Side-chain choices in a minibinder against archaeal elongation factor 1-beta

This site on archaeal elongation factor 1-beta poses a problem of mixed chemistry. Its strands and loops put greasy phenylalanine and leucine side chains near serines, threonine and negatively charged glutamates. Covering nonpolar surface is generally favorable, but covering polar groups costs them their water, and a binder has to manage both.

The target sequence: MEEMMMGKVLMTVKVFPVSTEVSLDQLLEKIKGSLPDGAELHSSEKVPIAFGLSALRVNVLVPEEEKAATQVEKAITSIEDVSEIEVEMVRRT

The starting 90-residue helical minibinder: SNKLEKALKILREERKILLKALRDAILSGDEKKGEVPMLIDELVFVFNYLVRKNNFSESEIEALTKLGQKITLDLYLERRRLIKEKAAAQ

The predicted pose of the binder on its target:
């Protein structure tokens, strides 16, 4: 039986690469590796922006704790291949 | 080509206009005209106009497209810079 998400928060974050030469598959792996303890990647998709450029939309599960969401934001924005992030949604699950 | 050079110049001028609009909106707190997706829509409009009006080759369209991509990322990078700068000034 799949474990229910108890006391977790789902963050939806759009992650913009610094250039078109950034591999979004490799960027996704860097995001996974940067997540703080207790945070985990739930899902991701490539979303078109313009001119054939795409960003990553990631859904991250974080603990329902005061600093958890901010730590995820800092982790992702610290990746050199990341130019900007946009938090699209934060909701209790 | 001379047409390509003119079109690239037009896109570079559009970049300046869009970056100024972004700066003005963020610094004034104007919710009306500072959203990067709206600025990208303006860029796409100008790009499509140039491509439709001129019969560019595939390689010329690629050059214009690469500049469009760069301008798109420049807008997101500048937004992040301005928000950080505004927060630091407070």
């Amino acid at each position: 039986m799949e474990e229910m998400m108890m006391g977790k928060v789902l963050m939806t974050v759009k992650v913009f690469p610094v250039s078109t030469e950034v591999s979004l598959d490799q960027l996704l792996e860097k995001i996974k590796g940067s997540l703080p303890d207790g945070a985990e990647l739930h899902s991701s998709e490539k979303v078109p922006i313009a001119f054939g450029l795409s960003a990553l939309r990631v859904n991250v599960l974080v603990p329902e704790e005061e600093k958890a969401a901010t730590q995820v934001e800092k982790a992702i924005t610290s990746i050199e291949d990341v130019s900007e992030i946009e938090v699209e949604m934060v909701r209790r699950t | 080509s001379n047409k390509l050079e003119k079109a690239l110049k037009i896109l570079r001028e559009e970049r300046k206009i869009l970056l100024k609009a972004l700066r003005d909106a963020i610094l004034s707190g104007d919710e009306k005209k500072g959203e990067v997706p709206m600025l990208i829509d303006e860029l796409v409009f100008v790009f499509n106009y140039l491509v439709r009006k001129n019969n560019f080759s595939e390689s010329e369209i690629e050059a214009l497209t690469k500049l469009g991509q760069k301008i798109t990322l420049d807008l997101y990078l500048e937004r992040r810079r301005l928000i950080k700068e505004k927060a630091a000034a407070q």

All structures and outcomes here are computed, not measured. Each candidate is made from, and compared with, the best design so far, which I call the baseline. Replacements are always in the binder.

The first candidate is F47Y/G68Q/R80K. Binder Phe47, on helix 2, rests against target Phe51, which Gly68 on helix 3 grazes. Arg80 hydrogen-bonds to the backbone of target Thr77 and Ser83 and lies against Glu84. Predicted binding under these replacements is impaired. No reliable bound arrangement emerges, so there are no new contacts to show which change is responsible.

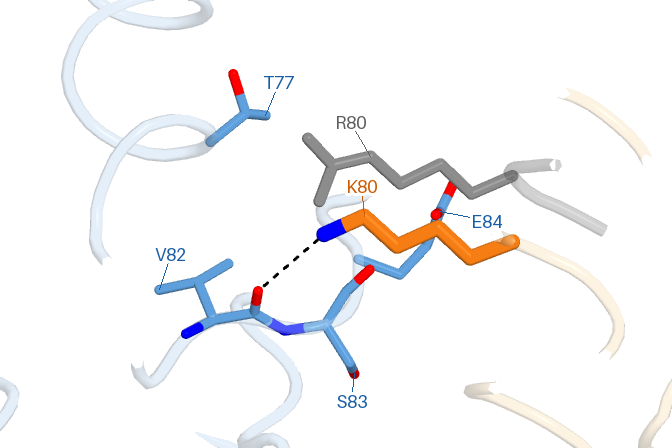
R80K beside target Thr77, Ser83 and Glu84, with the old side chain gray, the new one orange and target residues blue. Dashes in these pictures mark polar contacts in a single prediction; only those that persist from model to model count as bonds in the text.

R80H changes only that helix 3 arginine, with its hydrogen bonds to the target backbone. Provided R80H is present, the binder's grip is expected to hold about steady, and the baseline stays. Histidine gives up those bonds but still leans on target Glu84, which suggests they bring little net benefit.

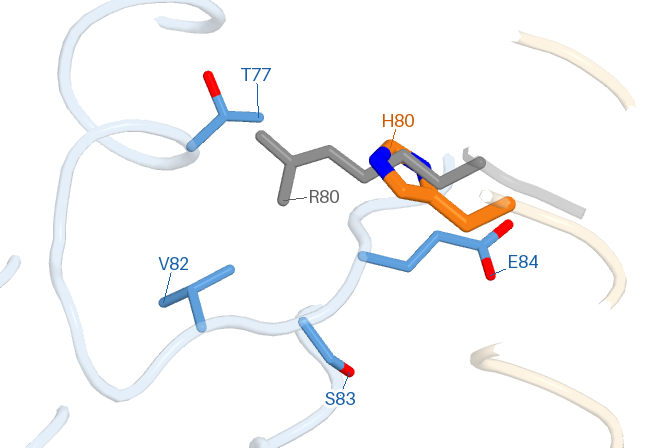
R80H with target Thr77, Val82, Ser83 and Glu84.

Y49E/K70E/R80H combines the same replacement with glutamates at binder Tyr49 and Lys70, neither of which has a lasting target contact. Placed in the baseline, the set shifts predicted binding favorably, and all three are carried forward. His80 again lies against target Glu84, while neither glutamate finds a steady partner. Since R80H alone is neutral, the glutamates probably contribute, though the contacts don't show how.

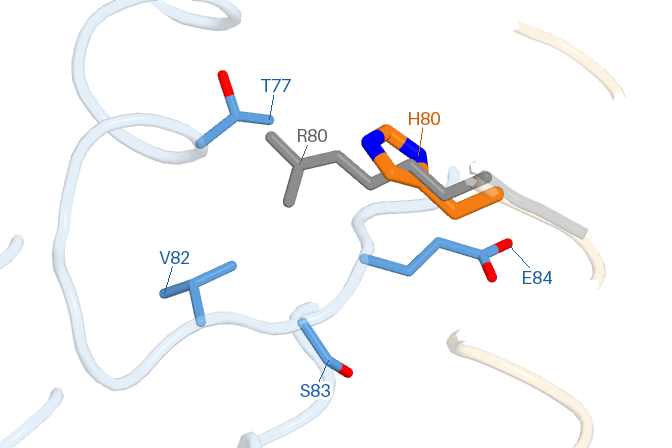
R80H, from Y49E/K70E/R80H, near target Thr77, Ser83 and Glu84.

G68L/L73F enlarges two helix 3 residues: Gly68, at the edge of target Phe51, and Leu73, which sits on target Ser19 and Leu53. Computed affinity afterward stands below the baseline's. The binder has no dependable placement. Crowding is a plausible cause, but it could arise at either position.

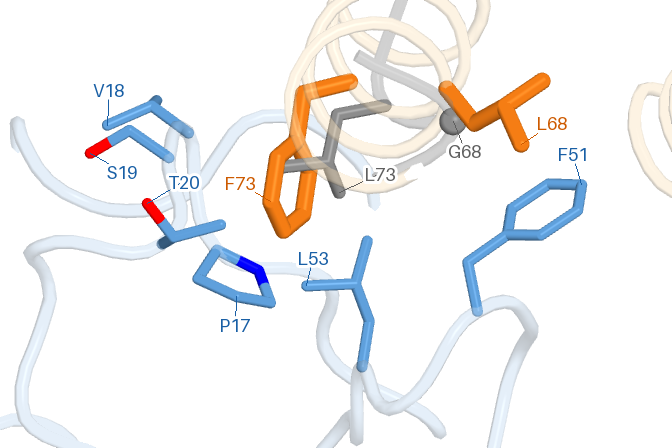
G68L and L73F with target Pro17, Ser19, Phe51 and Leu53.

In L43Y/R79K, the outgoing Leu43 on helix 2 touches target Phe51, and Arg79 on helix 3 forms a salt bridge with target Glu84. This candidate may well bind less tightly than the baseline, going by the prediction. Its bound geometry is uncertain. Tyrosine may fit poorly where leucine sits, or lysine may pair differently with the acid.

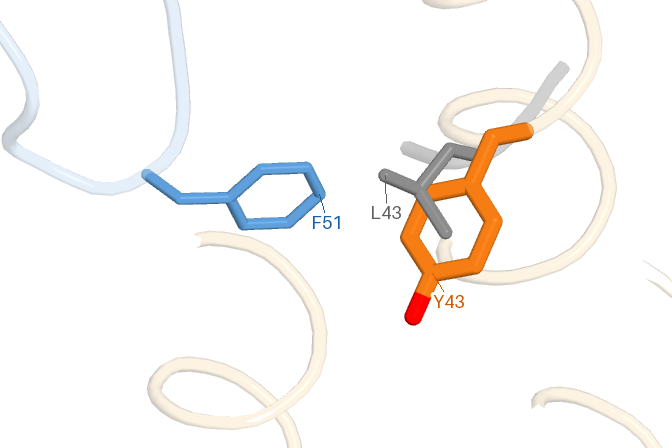
L43Y beside target Phe51.

V44G/Q69L alters two more neighbors of target Phe51. Binder Val44 presses against it, while Gln69 both touches it and hydrogen-bonds to its backbone. The candidate's modelled affinity sinks far below the baseline's, and no convincing complex forms. Glycine removes nonpolar surface and tends to destabilize helices, and a leucine side chain cannot hydrogen-bond, so either could be costly.

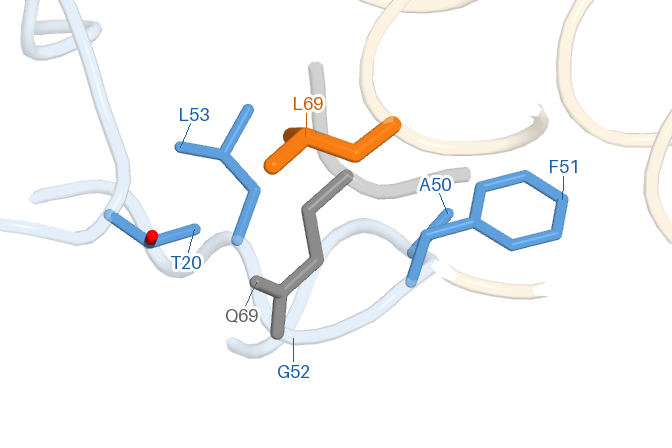
Q69L with target Thr20, Phe51, Gly52 and Leu53.

F47I/K66Y replaces the binder's aromatic contact with target Phe51, along with Lys66 on helix 3, which in this baseline hydrogen-bonds to target Thr20. Predicted binding under the pair is severely impaired. With no trustworthy structure, I can only infer that losing the flat ring, the flexible charged donor or both is responsible.

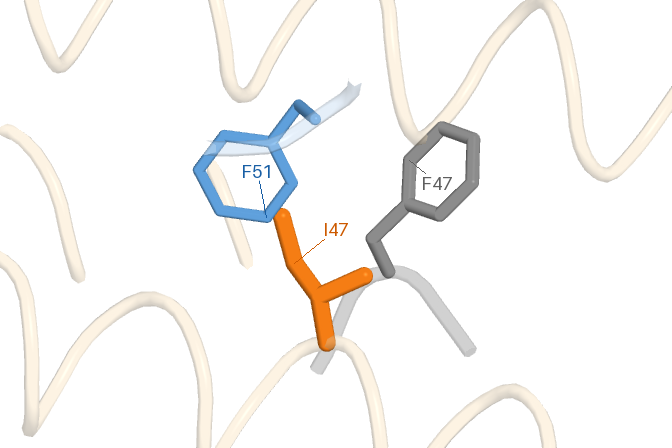
F47I beside target Phe51.

L77A/L82A trims two helix 3 leucines. Leu77 rests on target Ser83, and Leu82 has no regular partner on the target. With both alanines present, the binder's hold is predicted to tighten, and this becomes the baseline. Ala77 only brushes Ser83, while binder His80 gains a hydrogen bond to target Glu84. Less bulk over this polar strand may let the histidine settle in, although neither alanine is tested alone.

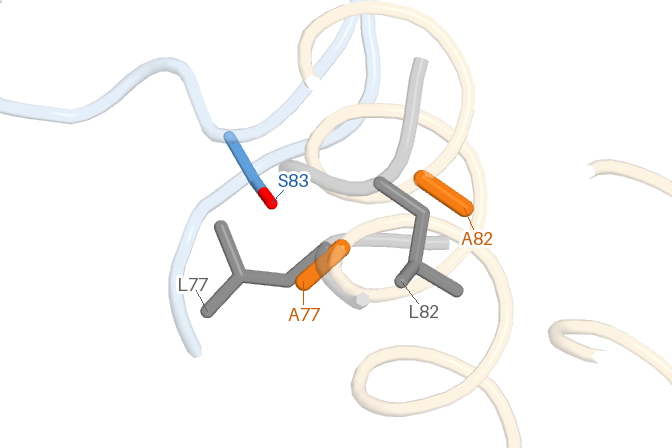
L77A and L82A with target Ser83.

L73T puts a small polar side chain at binder Leu73, which now spans target Pro17, Ser19, Thr20 and Leu53. Placed in the baseline, it shifts computed binding very unfavorably. Threonine just skims target Val18 and Leu53, and binder Lys66 loses its hydrogen bond to target Thr20 and salt bridge to Glu21. Leucine's nonpolar reach apparently fills this space and helps seat the neighboring target loop.

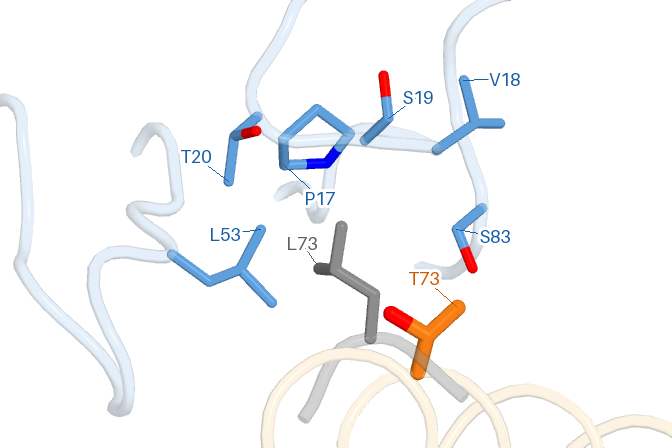
L73T among target Pro17, Val18, Ser19, Thr20 and Leu53.

D30Q/G68A changes Asp30, a binder loop residue without steady target contact, and Gly68, which scarcely reaches target Phe51. Predicted affinity afterward stands above the baseline's, so both are kept. Ala68 now sits against Phe51, while Gln30 still has no partner. A methyl group plausibly fills a small gap and steadies the helix, whereas glutamine and leucine may have been too large there. A contribution from D30Q cannot be excluded.

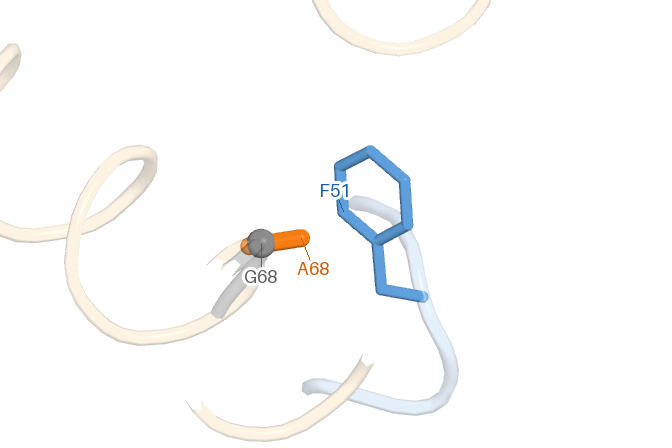
G68A beside target Phe51.

E70K/R79K/H80R makes helix 3 more positive. Glu70 has no persistent target contact, Arg79 pairs with target Glu84, and His80 touches and hydrogen-bonds to the same glutamate. In the model, this candidate may well bind as tightly as the baseline, which stays in place. Lys79 bridges to target Glu86 instead, Arg80 bonds to the backbone of target Thr77, Val82 and Ser83, and binder Lys66 loses its bond to target Thr20. The gains and losses seem to cancel.

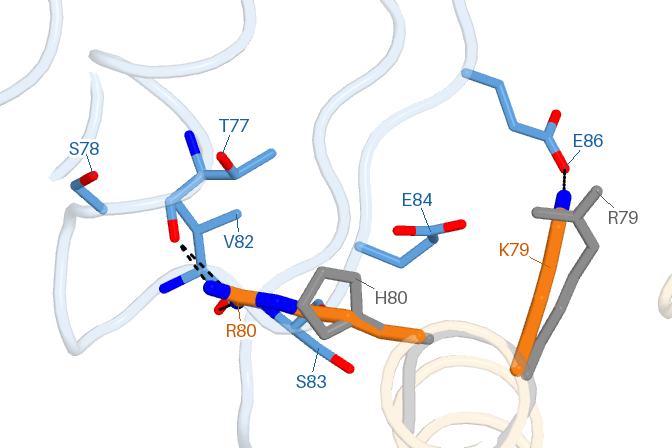
H80R and R79K with target Thr77, Val82, Ser83, Glu84 and Glu86.

I83R replaces binder Ile83, which lies late in helix 3 and makes no consistent contact with the target. The candidate's predicted affinity rises far above the baseline's, and it takes over as baseline. Arg83 forms a salt bridge with target Glu84. Binder Arg79 now also lies against target Glu84 and Glu86 and adds a salt bridge to Glu86. The likely explanation is that a long, positive side chain reaches an acidic patch that isoleucine can neither reach nor complement.

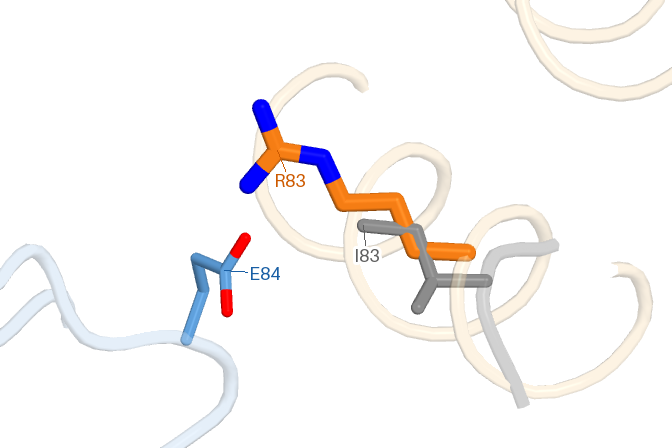
I83R beside target Glu84.

L43E/L73I puts an acid at binder Leu43, against target Phe51, and moves the branch point of Leu73, which covers target Pro17, Ser19, Thr20 and Leu53. Modelled binding under the pair is impaired. Glu43 still meets Phe51, and Ile73 trades target Pro17 for Val18. Binder Gln69 comes off target Leu53, and Arg79 lies less snugly on target Glu84. Placing a carboxylate against a nonpolar ring is probably costly, though isoleucine's shape may also matter.

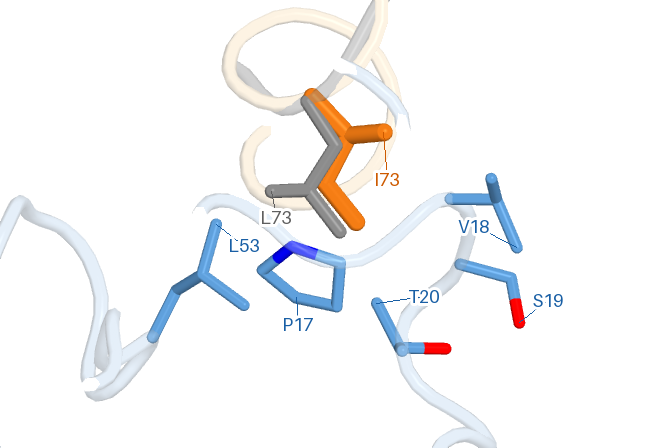
L73I among target Pro17, Val18, Ser19, Thr20 and Leu53.

L43Y/E70D changes the same leucine next to target Phe51 and shortens binder Glu70, which now grazes target Thr20. Provided both are present, the binder's hold is expected to loosen. The new residues keep those contacts, but binder Thr65 leaves Phe51 and Lys66 loses its salt bridge to target Glu21. Tyrosine may nudge the helices out of position. That would fit L43Y/R79K too, although neither candidate isolates it.

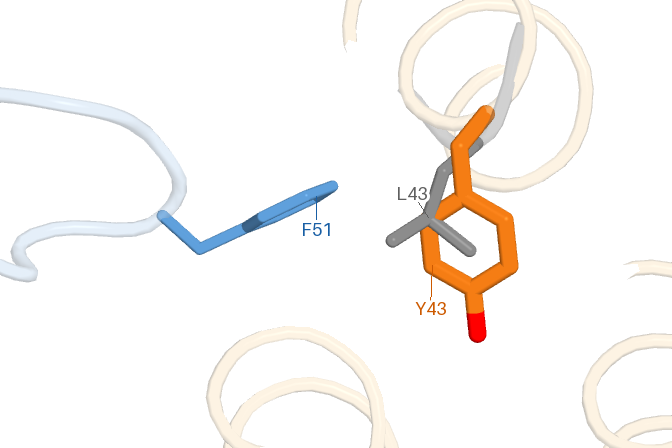
L43Y, from L43Y/E70D, beside target Phe51.

Y76F/H80R/R83K changes three binder residues around target Glu84. Tyr76 lies against it and target Phe16, His80 hydrogen-bonds to it, and Arg83 pairs with its charge. In the baseline, the set shifts predicted binding very unfavorably. The binder moves: Phe76 meets target Phe16, Val18, Leu53 and Ser83, Arg80 lands on target Val18, and Lys83 has no steady partner. None of the three still engages Glu84, which suggests that mild-looking replacements can together remove an anchor.

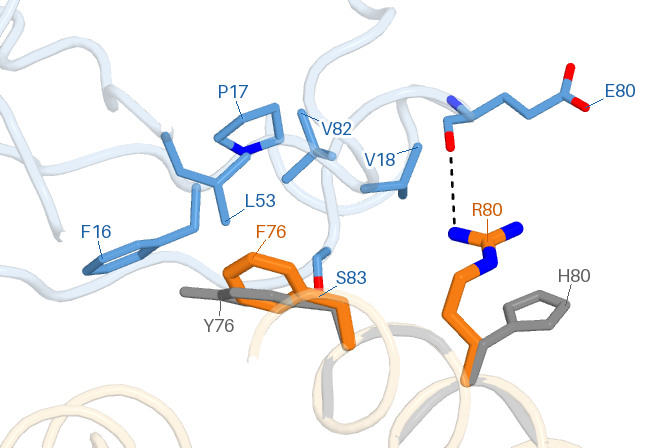
Y76F and H80R near target Phe16, Val18, Leu53 and Ser83, with the old binder laid onto the new pose.

A68Y/A77H/R79K enlarges binder Ala68, on target Phe51, and Ala77, just touching target Ser83. It also replaces Arg79, which bridges target Glu84 and Glu86. Computed affinity afterward stands far below the baseline's, with no credible docking. The rings may overfill spaces that suit alanine, and lysine may not span both acids.

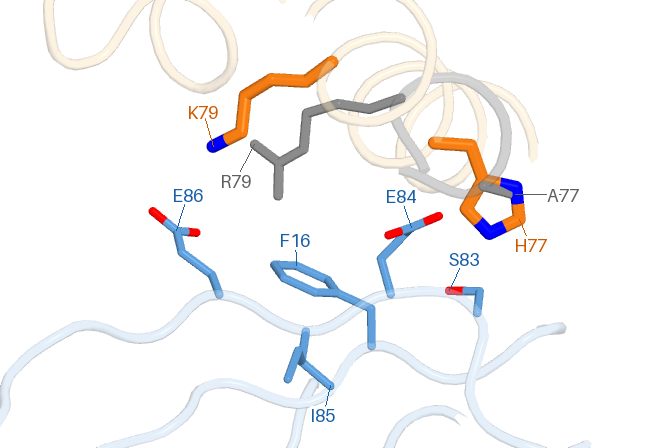
R79K and A77H with target Phe16, Ser83, Glu84 and Glu86.

F47I/T72W replaces binder Phe47, against target Phe51, and Thr72 on helix 3, against target Leu53. By prediction, this candidate may well bind far less tightly than the baseline. Its position on the target is unresolved. Both candidates containing F47I fare very poorly, which hints that the ring matters, but tryptophan could also be too big for threonine's place.

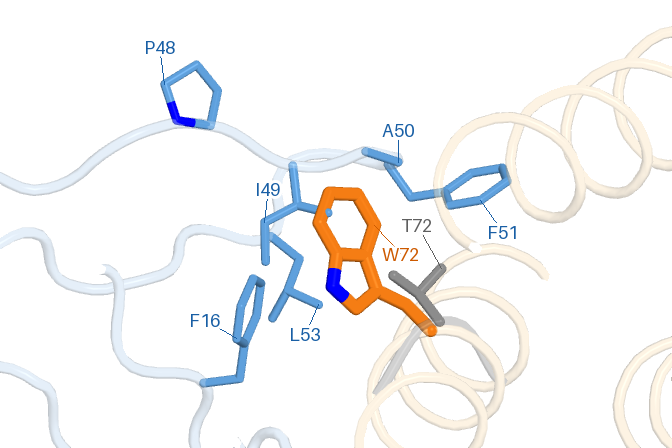
T72W near target Phe16, Ile49, Phe51 and Leu53, with the variant laid onto the earlier design's pose.

F45D/Y76R/R79K changes binder Phe45 on helix 2, which has no stable target contact, Tyr76, on target Phe16 and Glu84, and Arg79, on target Glu84 and Glu86. The candidate's modelled affinity sinks far below the baseline's. Arg76 keeps tyrosine's neighbors and forms salt bridges with both acids, but Lys79 hardly reaches Glu84 and binder His80 lets go of it. The new bridges may simply displace existing ones. Asp45 finds no target partner, though it could unsettle the binder's own fold.

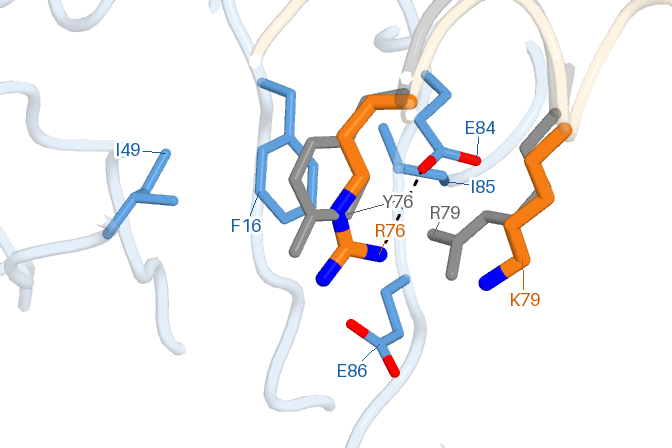
Y76R and R79K with target Phe16, Glu84 and Glu86.

The best design overall is D30Q/Y49E/G68A/K70E/L77A/R80H/L82A/I83R. It is predicted to bind far better than the start, with a confidently modelled interface.

Its sequence: SNKLEKALKILREERKILLKALRDAILSGQEKKGEVPMLIDELVFVFNELVRKNNFSESEIEALTKLAQEITLDLYAERHRARKEKAAAQ

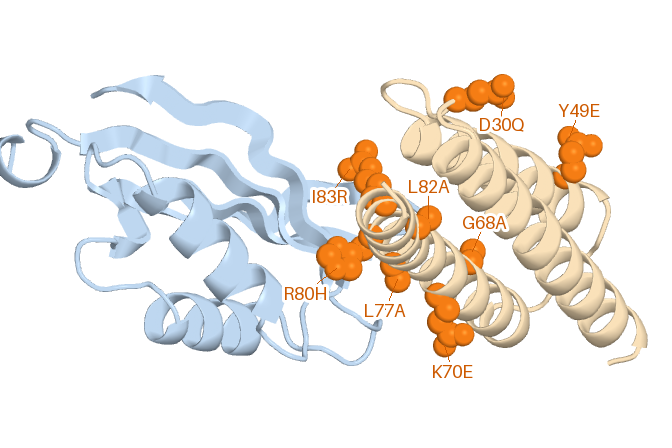
The whole final complex, with the target pale blue, the binder pale orange and side chains that differ from the start as orange spheres.

The predictions favor a close, uncharged fit around target Phe51, supplied by binder Leu43, Val44, Phe47, Thr65 and a small Ala68, with Gln69 hydrogen-bonding to the target backbone. Next to that, binder Thr72 and a fully nonpolar Leu73 cover target Leu53, Lys66 pairs with target Glu21, and Tyr76 lies across target Phe16 and Glu84. At the target's acidic Glu84 and Glu86, they favor arginines at binder positions 79 and 83, with His80 alongside and little bulk at 77. Leu73 and Arg83 have the clearest support, because single replacements test them.

The predictions argue against shrinking binder position 73 to a polar residue. More tentatively, since these changes come in combinations, they also argue against an acid or tyrosine at 43, losing the ring at 47 or the hydrogen bond at 69, large side chains at 68 or 72, and reshuffling the residues around target Glu84 once binder Arg83 is in place.